Stepwise mutation of a minibinder against a gastropod sodium/calcium exchanger regulatory protein 1-like

Target sequence (possibly one domain of the protein): MALEEIKKKFGGKWKLDRSENFEDFLKEVGANVVMRKLAATSSPEMTISVEGDVIKIVIKSLVMTREENIKLGEEYESEMRGVKLSNVMVYEDGKLKIKSDPITSGYKAQQLDRDVVDGELVQVIKCGDVVCTRIFKKIE

Starting minibinder, 70 residues: LLRVFISFFVDDPTPEQIKKFRPAFDAALDLYKEEIGGKGDPYNEEAFEKFLRRLFKKSGLNIFYYILFQ

Predicted complex (target, then binder):
């Protein structure tokens, strides 16, 4: 039921179209100018699929490809170059919501929400008091 | 120096990828030139690589990775 809705609503290949408050968000979370320039030119693609009870998210960007295989409500770890996070994804109010808590000291908890509004994937990232919106268009 | 910079991310970049790395490379080069303050060889690849390792370890690559790929 929820997984079928998720597959229908979020499934497919998505390309970053535009961002709101992204550079200021990166600055507030501690990214230096070099990192902000890389982020600005990266333009990731995101592929979302559902296989059984697993939500698969593949993100391909200028600098790497990342794959996550996620079961709703189950804690999963992610690690990126020495930063470890503990994550849980839930499906609420038609949105995929991920709460991420740092295992590695010195980083803040993050909330990442994904919705599809008028055929566009809207990703909202919150960290502390800063919020960023990234909007993806379907490219199939 | 551009290839040293890009080698942190991609082993065999396409021409399109190289073009996309230019703004970040220019920013990194500006920071490197500020650090050496006009002293020493601004084209020393080994010194530039050590500078980049410090830059990426110290301040943002890990957060950048996480945010970029979500």
């Amino acid at each position: 039921m929820a997984l079928e809705e998720i597959k229908k609503k979020f499934g497919g290949k998505w390309k970053l179209d535009r961002s709101e408050n992204f550079e200021d968000f990166l600055k507030e979370v501690g990214a230096n100018v070099v990192m902000r320039k890389l982020a600005a030119t990266s333009s990731p693609e995101m592929t979302i699929s559902v296989e059984g009870d697993v939500i698969k998210i593949v993100i391909k960007s200028l600098v790497m490809t990342r794959e996550e295989n996620i079961k709703l409500g189950e804690e999963y770890e992610s690690e990126m170059r020495g930063v470890k996070l503990s994550n849980v994804m839930v499906y609420e109010d038609g949105k995929l919501k991920i709460k991420s808590d740092p295992i590695t000291s010195g980083y803040k908890a993050q909330q990442l929400d994904r919705d599809v509004v008028d055929g566009e994937l809207v990703q909202v990232i919150k960290c502390g008091d800063v919020v960023c919106t990234r909007i993806f268009k379907k490219i199939e | 120096l551009l290839r040293v910079f890009i080698s942190f991310f991609v082993d065999d970049p396409t021409p399109e990828q190289i073009k996309k790395f230019r703004p970040a490379f220019d920013a990194a080069l500006d920071l490197y030139k500020e650090e050496i303050g006009g002293k020493g060889d601004p084209y020393n690849e080994e010194a530039f690589e050590k500078f980049l390792r410090r830059l990426f370890k110290k301040s943002g690559l890990n957060i950048f990775y996480y945010i970029l790929f979500q």

The site on the target, sodium/calcium exchanger regulatory protein 1-like, had two parts. A largely hydrophobic surface, including target Val33, Val34, Leu38, Leu62 and Val63, met binder helices 1 and 2. Binder helix 4 and the C-terminal residue lay between the target's helices and strands, among nonpolar target residues such as Met35, Ala39 and Met80 and polar ones such as Arg81, Gln110 and Gln123.

All structures and binding changes were computed, not measured, the changes reflecting how a prediction model rated each interface. At each step, a script introduced mutations into the best design so far, called the template.

1. F5Y+F21M+L55I+Y65E. Binder Phe5 and Leu55 touched target Val34, Phe21 lay against target Leu38, Leu62 and Val63, and Tyr65 contacted target Met80 and hydrogen-bonded to target Arg81. The result was a large predicted loss. Binder Tyr5 and Met21 kept the same partners, Ile55 exchanged its contact for a backbone hydrogen bond to target Asn32, and Glu65 formed a salt bridge with target Arg81. These contacts did not explain the loss, and the starting design remained the template.

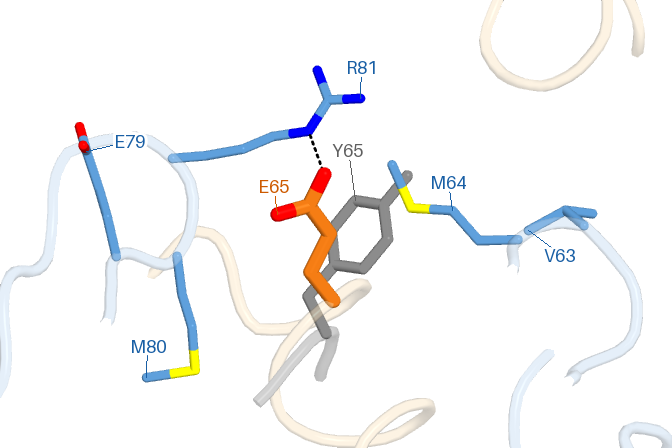
Y65E near target Met64, Met80 and Arg81, with the old side chain in gray, the new one in orange and target residues in blue. These views use one predicted model apiece and draw its polar contacts as dashes; only those that persist from model to model count as bonds in the text.

2. K20D+A27L+A28V+L61K. Binder Lys20 contacted target Thr41 and Leu62, the two alanines faced the target's Val33/Val34 patch, and Leu61 touched target Met35. Predicted affinity decreased sharply, and the variant was dropped. The model could not place the binder reliably. Crowding at binder position 28 was one possible cause.

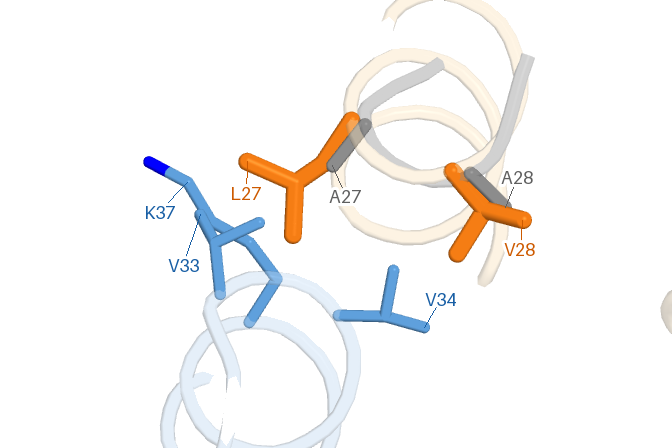
A27L+A28V, laid onto the template's pose, beside target Val33, Val34 and Lys37.

3. A28L+F56W+Y65M+I67A. In the template, Ala28 met target Val34, Phe56 target Met35, Tyr65 target Met80 and Arg81, and Ile67 target Phe25. The set was predicted to be very harmful and was not kept. No dependable binding mode emerged, perhaps because leucine and tryptophan added too much bulk against adjacent target residues.

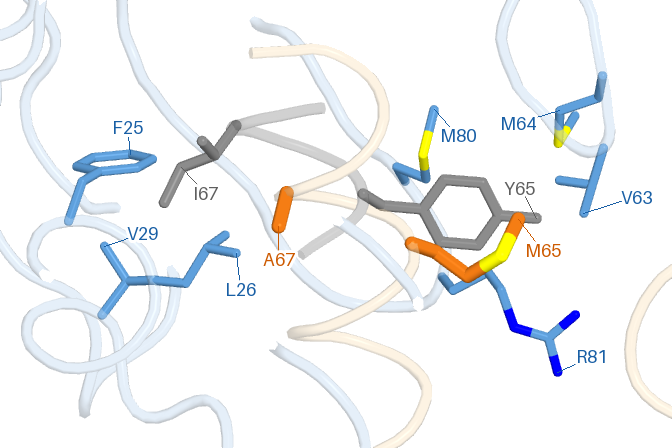
Y65M+I67A with target Phe25, Met80 and Arg81.

4. R3K+L29Y+G60I+F69L. Of the residues replaced, only Phe69 had steady partners, target Ser61, Val63 and Met64. Predicted affinity was essentially unchanged, and the template stayed. None of the new side chains engaged the target consistently, suggesting that the ring at binder position 69 was dispensable.

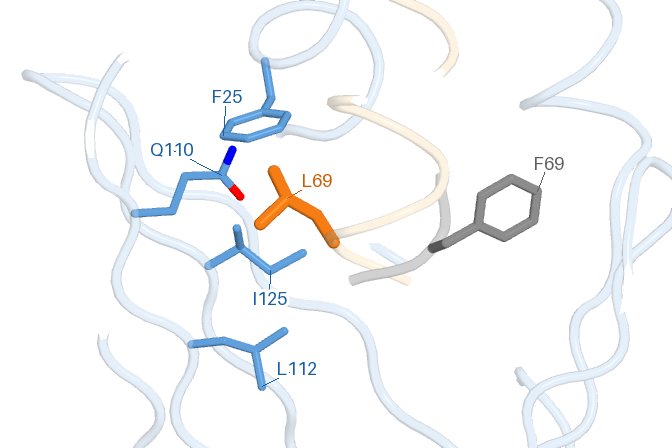
F69L, with the old binder laid onto the new pose, near target Phe25, Gln110 and Leu112.

5. A27L+N62A+Y66F. Binder Ala27 touched target Val33 and Val34. Binder Asn62 hydrogen-bonded to the backbone of target Arg81 and touched target Val83, while Tyr66 rested on target Leu85 and Gln110. This step gave a predicted gain, and the variant became the template. In a shifted pose, Leu27 kept both valine contacts, Ala62 had no steady partner and Phe66 only grazed target Gln110. Elsewhere, binder Phe9 reached target Met35, Val10 reached target Val63, and Gln17 hydrogen-bonded to the backbone of target Leu62. Leucine may have covered the valines better, and removing polar groups may have let helix 4 resettle, but the contributions could not be separated.

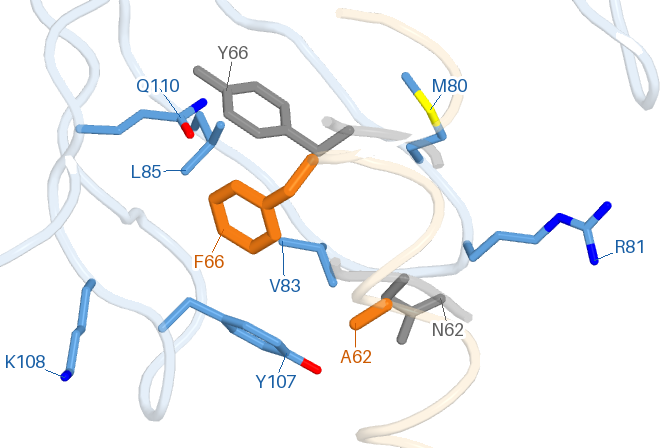
N62A+Y66F with target Arg81, Val83, Leu85 and Gln110.

6. F9Y+A28L+I63V+F66E. Binder Phe9 contacted target Met35, Leu38 and Val63, Ala28 target Val34, and Ile63 target Ala31, while Phe66 brushed target Gln110. A large predicted loss followed, leaving the template unchanged. The binder's placement was uncertain. Enlarging Ala28 was again a suspect, as was putting a carboxylate on helix 4 near nonpolar target side chains.

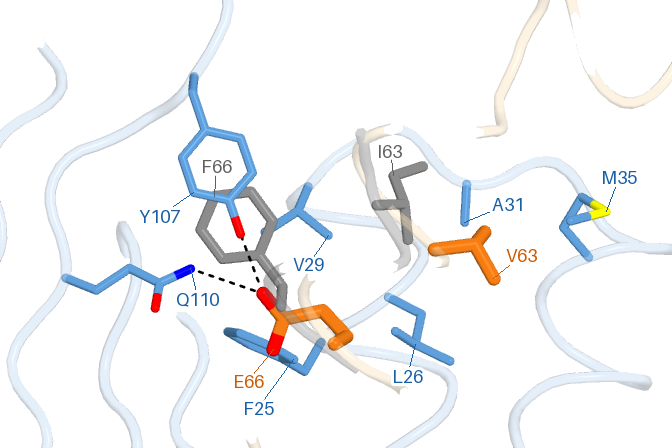
I63V+F66E with target Val29, Ala31, Tyr107 and Gln110.

7. F8L+F21H+A28Q+Q70M. The backbone of binder Phe8 hydrogen-bonded to target Arg81, and Gln70 to target Gln110. Binder Phe21 lay on target Leu38, Leu62 and Val63, and Ala28 on target Val34. Predicted affinity fell steeply, and the set was discarded. With no trustworthy pose the cause stayed open, although polar histidine and glutamine seemed poorly suited to the hydrophobic surface facing binder helix 2.

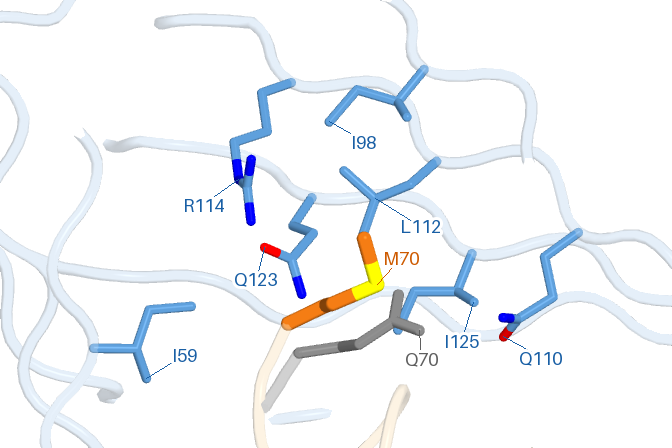
Q70M among target Gln110, Leu112, Gln123 and Ile125.

8. F9V+K20N+F69D. Binder Phe9 touched target Met35, Leu38 and Val63, Lys20 engaged target Thr41 and Leu62, and Phe69 skimmed target Ile59 and Arg66. The combination was predicted to be strongly harmful and was not retained. The pose moved, and binder Asp69 gained a salt bridge with target Arg66 and a hydrogen bond to target Ser61. However, Val9 lost target Met35, Asn20 scarcely reached the target, and binder Gln17 and Pro23 also lost packing. The loosening of helices 1 and 2 may have outweighed the new polar bonds.

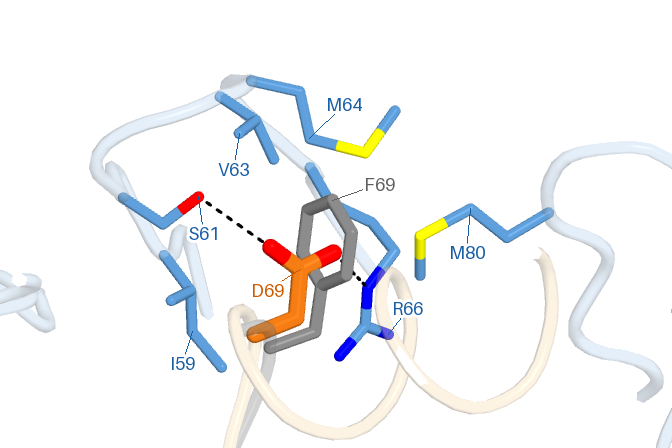
F69D beside target Ser61, Met64 and Arg66.

9. I67Q+L68A+F69I. Binder Ile67 touched target Ala39, Leu68 touched target Val63, and Phe69 lay loosely by target Ile59 and Arg66. The mutations were predicted to be harmless, but did not displace the template. The binder shifted, with Ile69 taking over target Ala39, Gln67 hydrogen-bonding to the backbone of target Lys108, and Ala68 making only faint contacts. New contacts along helix 4 may have offset those lost by binder Phe9, Val10 and Gln17.

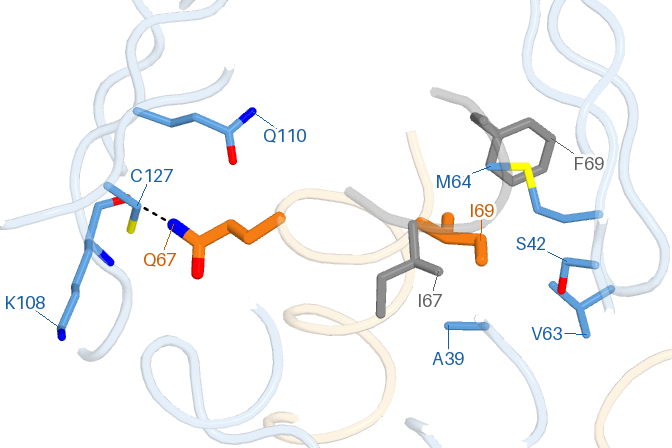
I67Q+F69I, with the old binder laid onto the new pose, near target Ala39, Val63 and Lys108.

10. L55W+Y65L+I67Y. Binder Leu55 touched target Val34 and made a backbone hydrogen bond to target Asn32, Tyr65 lay on target Met80 and Leu85, and Ile67 met target Ala39. Predicted affinity decreased, so the template was kept. Binder Trp55 spread onto target Val33 but lacked the hydrogen bond, Leu65 faced target Val29, and Tyr67 faced target Val63, Met64 and Met80. This change of partners suggested a less favorable orientation of helix 4.

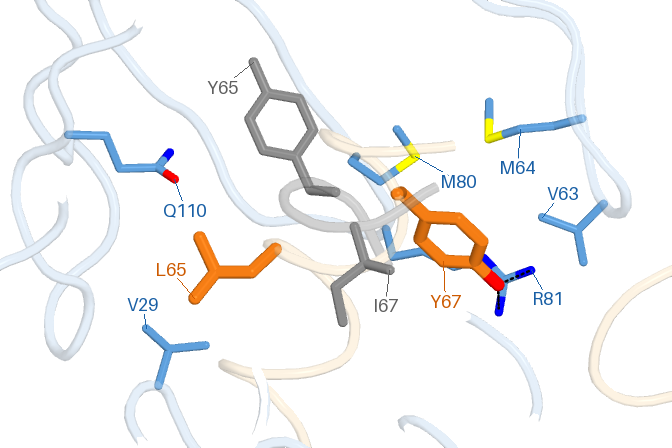
Y65L+I67Y, with the old binder laid onto the new pose, near target Val29, Met64 and Met80.

11. L27I+K58F+G60I+F69M. Binder Leu27 covered target Val33 and Val34, and Lys58 had no steady partner. Binder Gly60 grazed target Met35, and Phe69 target Ile59 and Arg66. The prediction showed no clear change, and the template stood. In an altered pose, Ile27 added target Lys37, Phe58 met target Arg81 to Val83, and Met69 met target Ser61 and Val63, while Ile60 remained peripheral. Added contacts thus did not guarantee a predicted gain.

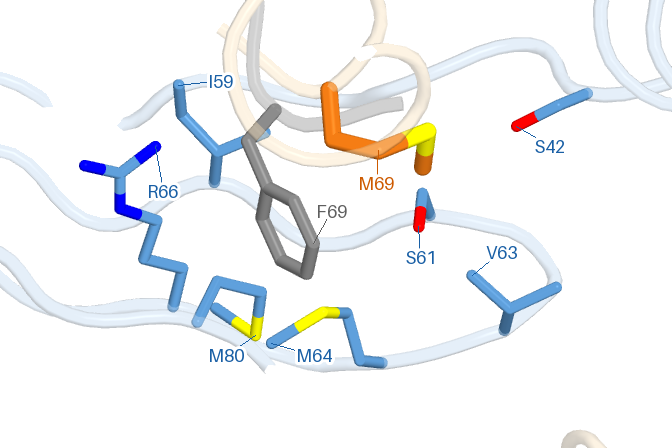
F69M with target Ile59, Ser61, Val63 and Arg66.

12. K58P+Y65E+I67A+F69T. Binder Lys58 lacked a regular partner, Tyr65 lay on target Met80 and Leu85, Ile67 touched target Ala39, and Phe69 only just reached target Ile59 and Arg66. Predicted affinity increased, and all four mutations were carried into the template. The pose shifted: Glu65 formed a salt bridge with target Arg81, and Thr69 hydrogen-bonded to target Arg66 while touching target Ile59 and Met64. Binder Pro58 and Ala67 made little contact, but Ala62 now sat against target Met80 and Arg81. Smaller side chains may have seated helix 4 better while giving both arginines polar partners. The same salt bridge had accompanied a predicted loss in step 1, so it did not ensure a gain.

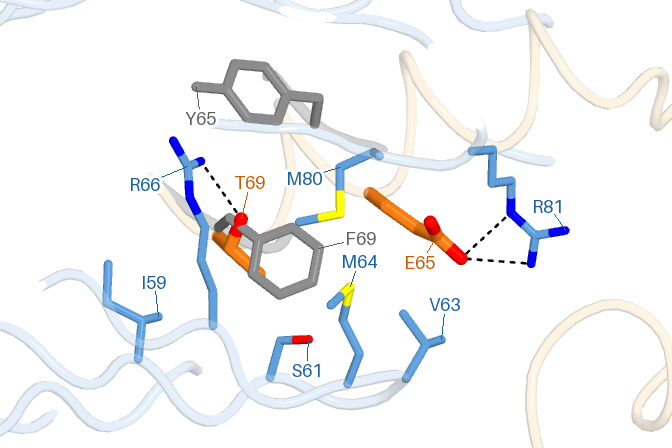
Y65E+F69T with target Ile59, Met64, Arg66 and Arg81.

13. I63F+E65W+L68F+T69V. Binder Ile63 touched target Val29, Gly106 and Tyr107, Leu68 touched target Ala39, Ser42, Ser61 and Val63, and Glu65 and Thr69 paired with the two target arginines. The predicted loss was large, and the variant was set aside. Binder Trp65 and Val69 still touched the arginines but had no polar bonds to them, Phe63 lost target Val29, and Phe68 lost both target serines. Leaving the arginines unpaired probably contributed, as may the bulk of the new rings.

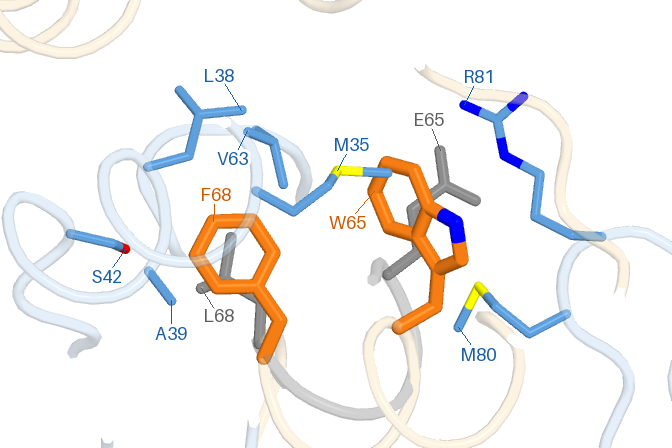
E65W+L68F with target Met35, Ala39, Val63 and Arg81.

14. L27I+A62N+F66R. Binder Leu27 contacted target Val33, Val34 and Lys37, and Ala62 target Met80, Arg81 and Val83. Binder Phe66 now occupied a pocket including target Arg66, Met80, Val83, Leu85 and Tyr107. Predicted affinity dropped markedly, and the template was retained. Binder Ile27 lost target Val33, and Asn62 hydrogen-bonded to the backbone of target Met80. The binder's new arginine bonded to target Gln110 but kept only Leu85 of the pocket, making lost aromatic packing a likely cause.

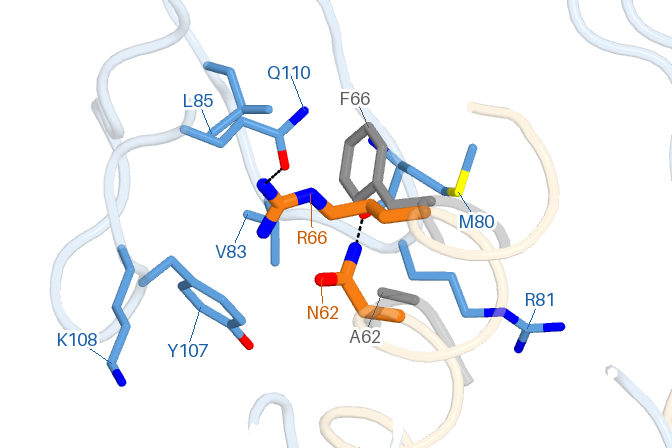
A62N+F66R with target Met80, Val83, Leu85 and Gln110.

15. L31Q+F64V+Q70D. Binder Leu31 brushed target Val33 and Val34, and Phe64 covered target Met35, Leu38, Ala39 and Val63. Binder Gln70 hydrogen-bonded to target Tyr107, Gln110 and Gln123 and touched target Leu112 and Ile125. The step was predicted to be harmful and was not adopted. Binder Gln31 stayed marginal, Val64 lost target Leu38 and Ala39, and Asp70 gave up target Tyr107 and Ile125 while forming a salt bridge with target Arg66. That charge pair apparently could not make up for the lost contacts.

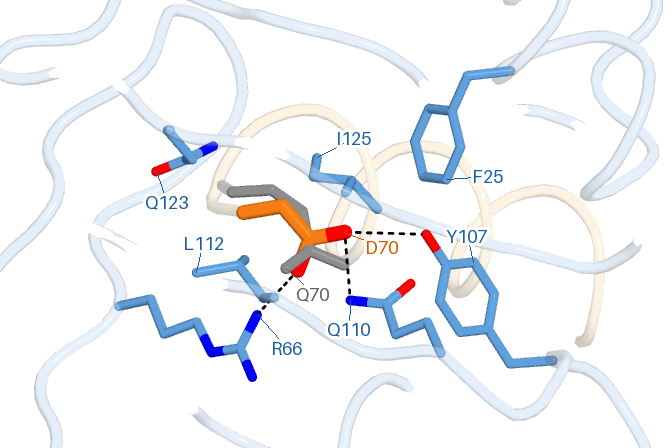
Q70D among target Arg66, Tyr107, Gln110 and Gln123.

16. F5K+V10T+F56L+Q70L. Binder Phe5 touched target Val34, Val10 target Val63, and Phe56 target Val34 and Met35, while Gln70 bonded to target Tyr107, Gln110 and Gln123. A steep predicted loss left the template in place. The model settled on no reliable complex. Plausible causes included weaker hydrophobic cover of target Val34 and the inability of a leucine side chain to hydrogen-bond.

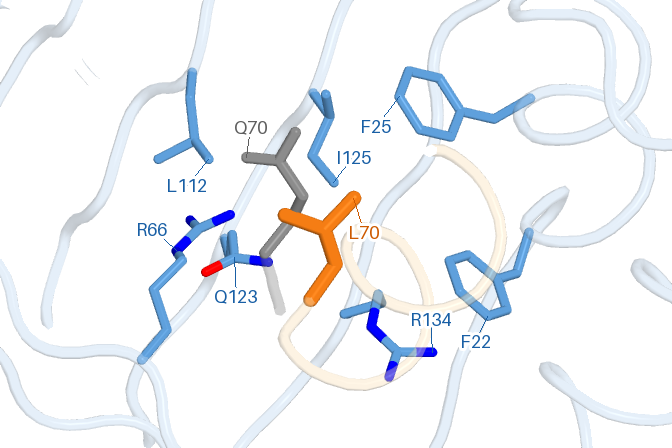
Q70L near target Phe25, Leu112, Gln123 and Ile125.

17. Q17Y+L27Q+A62S+F64I. Binder Gln17 hydrogen-bonded to the backbone of target Leu62, and Leu27 lay on target Val33, Val34 and Lys37. Binder Ala62 met target Met80, Arg81 and Val83, and Phe64 target Met35, Leu38, Ala39 and Val63. Predicted affinity decreased greatly, and the template did not change. Binder Tyr17 lost the hydrogen bond, Gln27 put an amide against the valines, and Ile64 lost target Ala39 and Val63. These changes probably outweighed new bonds from binder Ser62 to the target backbone at Met80 and Arg81.

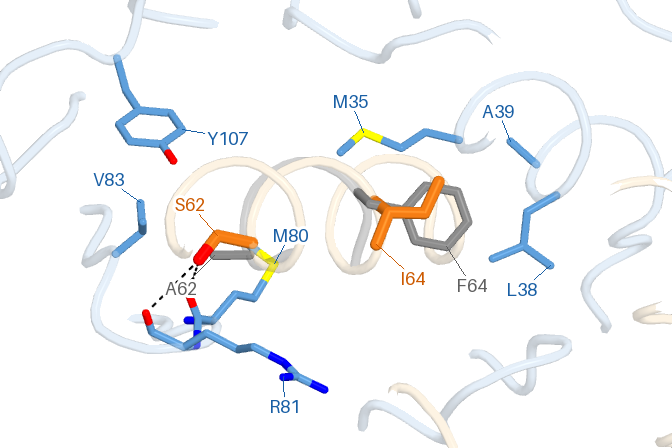
A62S+F64I with target Met35, Leu38, Met80 and Arg81.

18. A24F+L27F+F64P. Binder Ala24 sat against target Lys37 and Leu38, Leu27 against target Val33, Val34 and Lys37, and Phe64 between target Met35, Leu38, Ala39 and Val63. The mutations were predicted to be highly harmful and were rejected. No pose could be assigned with confidence. The two rings may have crowded the target helix, and proline, lacking a backbone amide hydrogen, may have distorted binder helix 4.

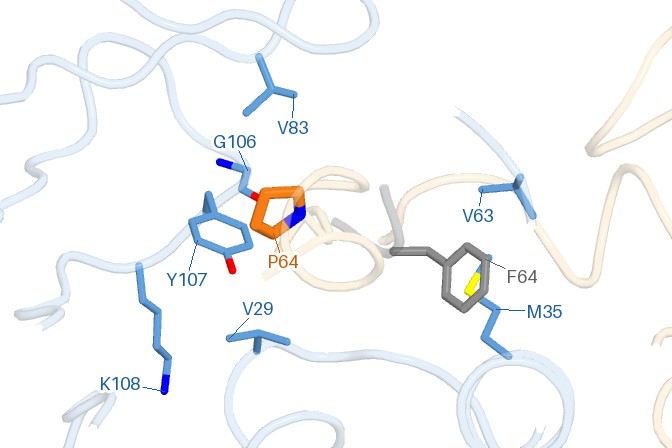
F64P, laid onto the template's pose, near target Met35, Val63 and Tyr107.

The best design came from step 12 and carried A27L+K58P+N62A+Y65E+Y66F+I67A+F69T. It showed a large predicted gain over the start, with a confidently modelled interface.

Final sequence: LLRVFISFFVDDPTPEQIKKFRPAFDLALDLYKEEIGGKGDPYNEEAFEKFLRRLFKPSGLAIFEFALTQ

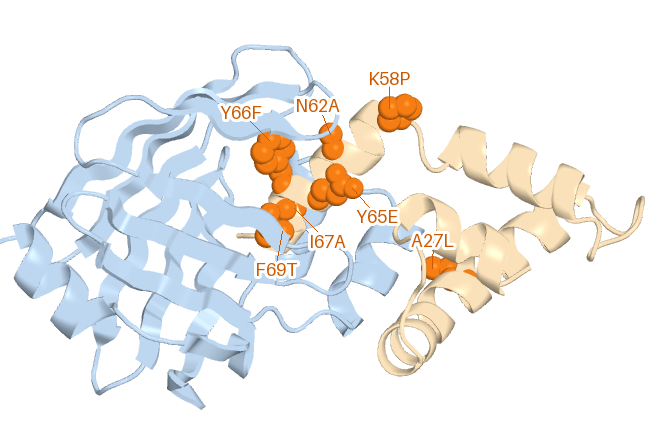
The final complex, with the target in pale blue, the binder in pale orange and side chains that differ from the start as orange spheres.

Because every step combined mutations, the preferences at individual positions remained inferences. On the target surface formed by Val33, Val34, Met35, Leu38, Leu62 and Val63, the predictions favored hydrophobic cover from binder Phe5, Phe9, Phe21, Phe56 and Phe64, with a medium-sized aliphatic residue at 27. They favored alanine at binder positions 24 and 28, close against the target helix, and retention of the hydrogen bond from binder Gln17.

Along binder helix 4 and the terminus, the predictions favored alanine at 62, aliphatic residues at 63 and 68, and phenylalanine at 66 for the pocket around target Met80, Leu85 and Tyr107. Polar binder residues were favored where they had partners: Glu65 for target Arg81, Thr69 for target Arg66, and Gln70 for target Tyr107 and Gln110. The predictions disfavored sets that enlarged binder Ala28, put a charge at 66, removed the ring at 64, or gained a salt bridge or hydrogen bond at the expense of hydrophobic packing.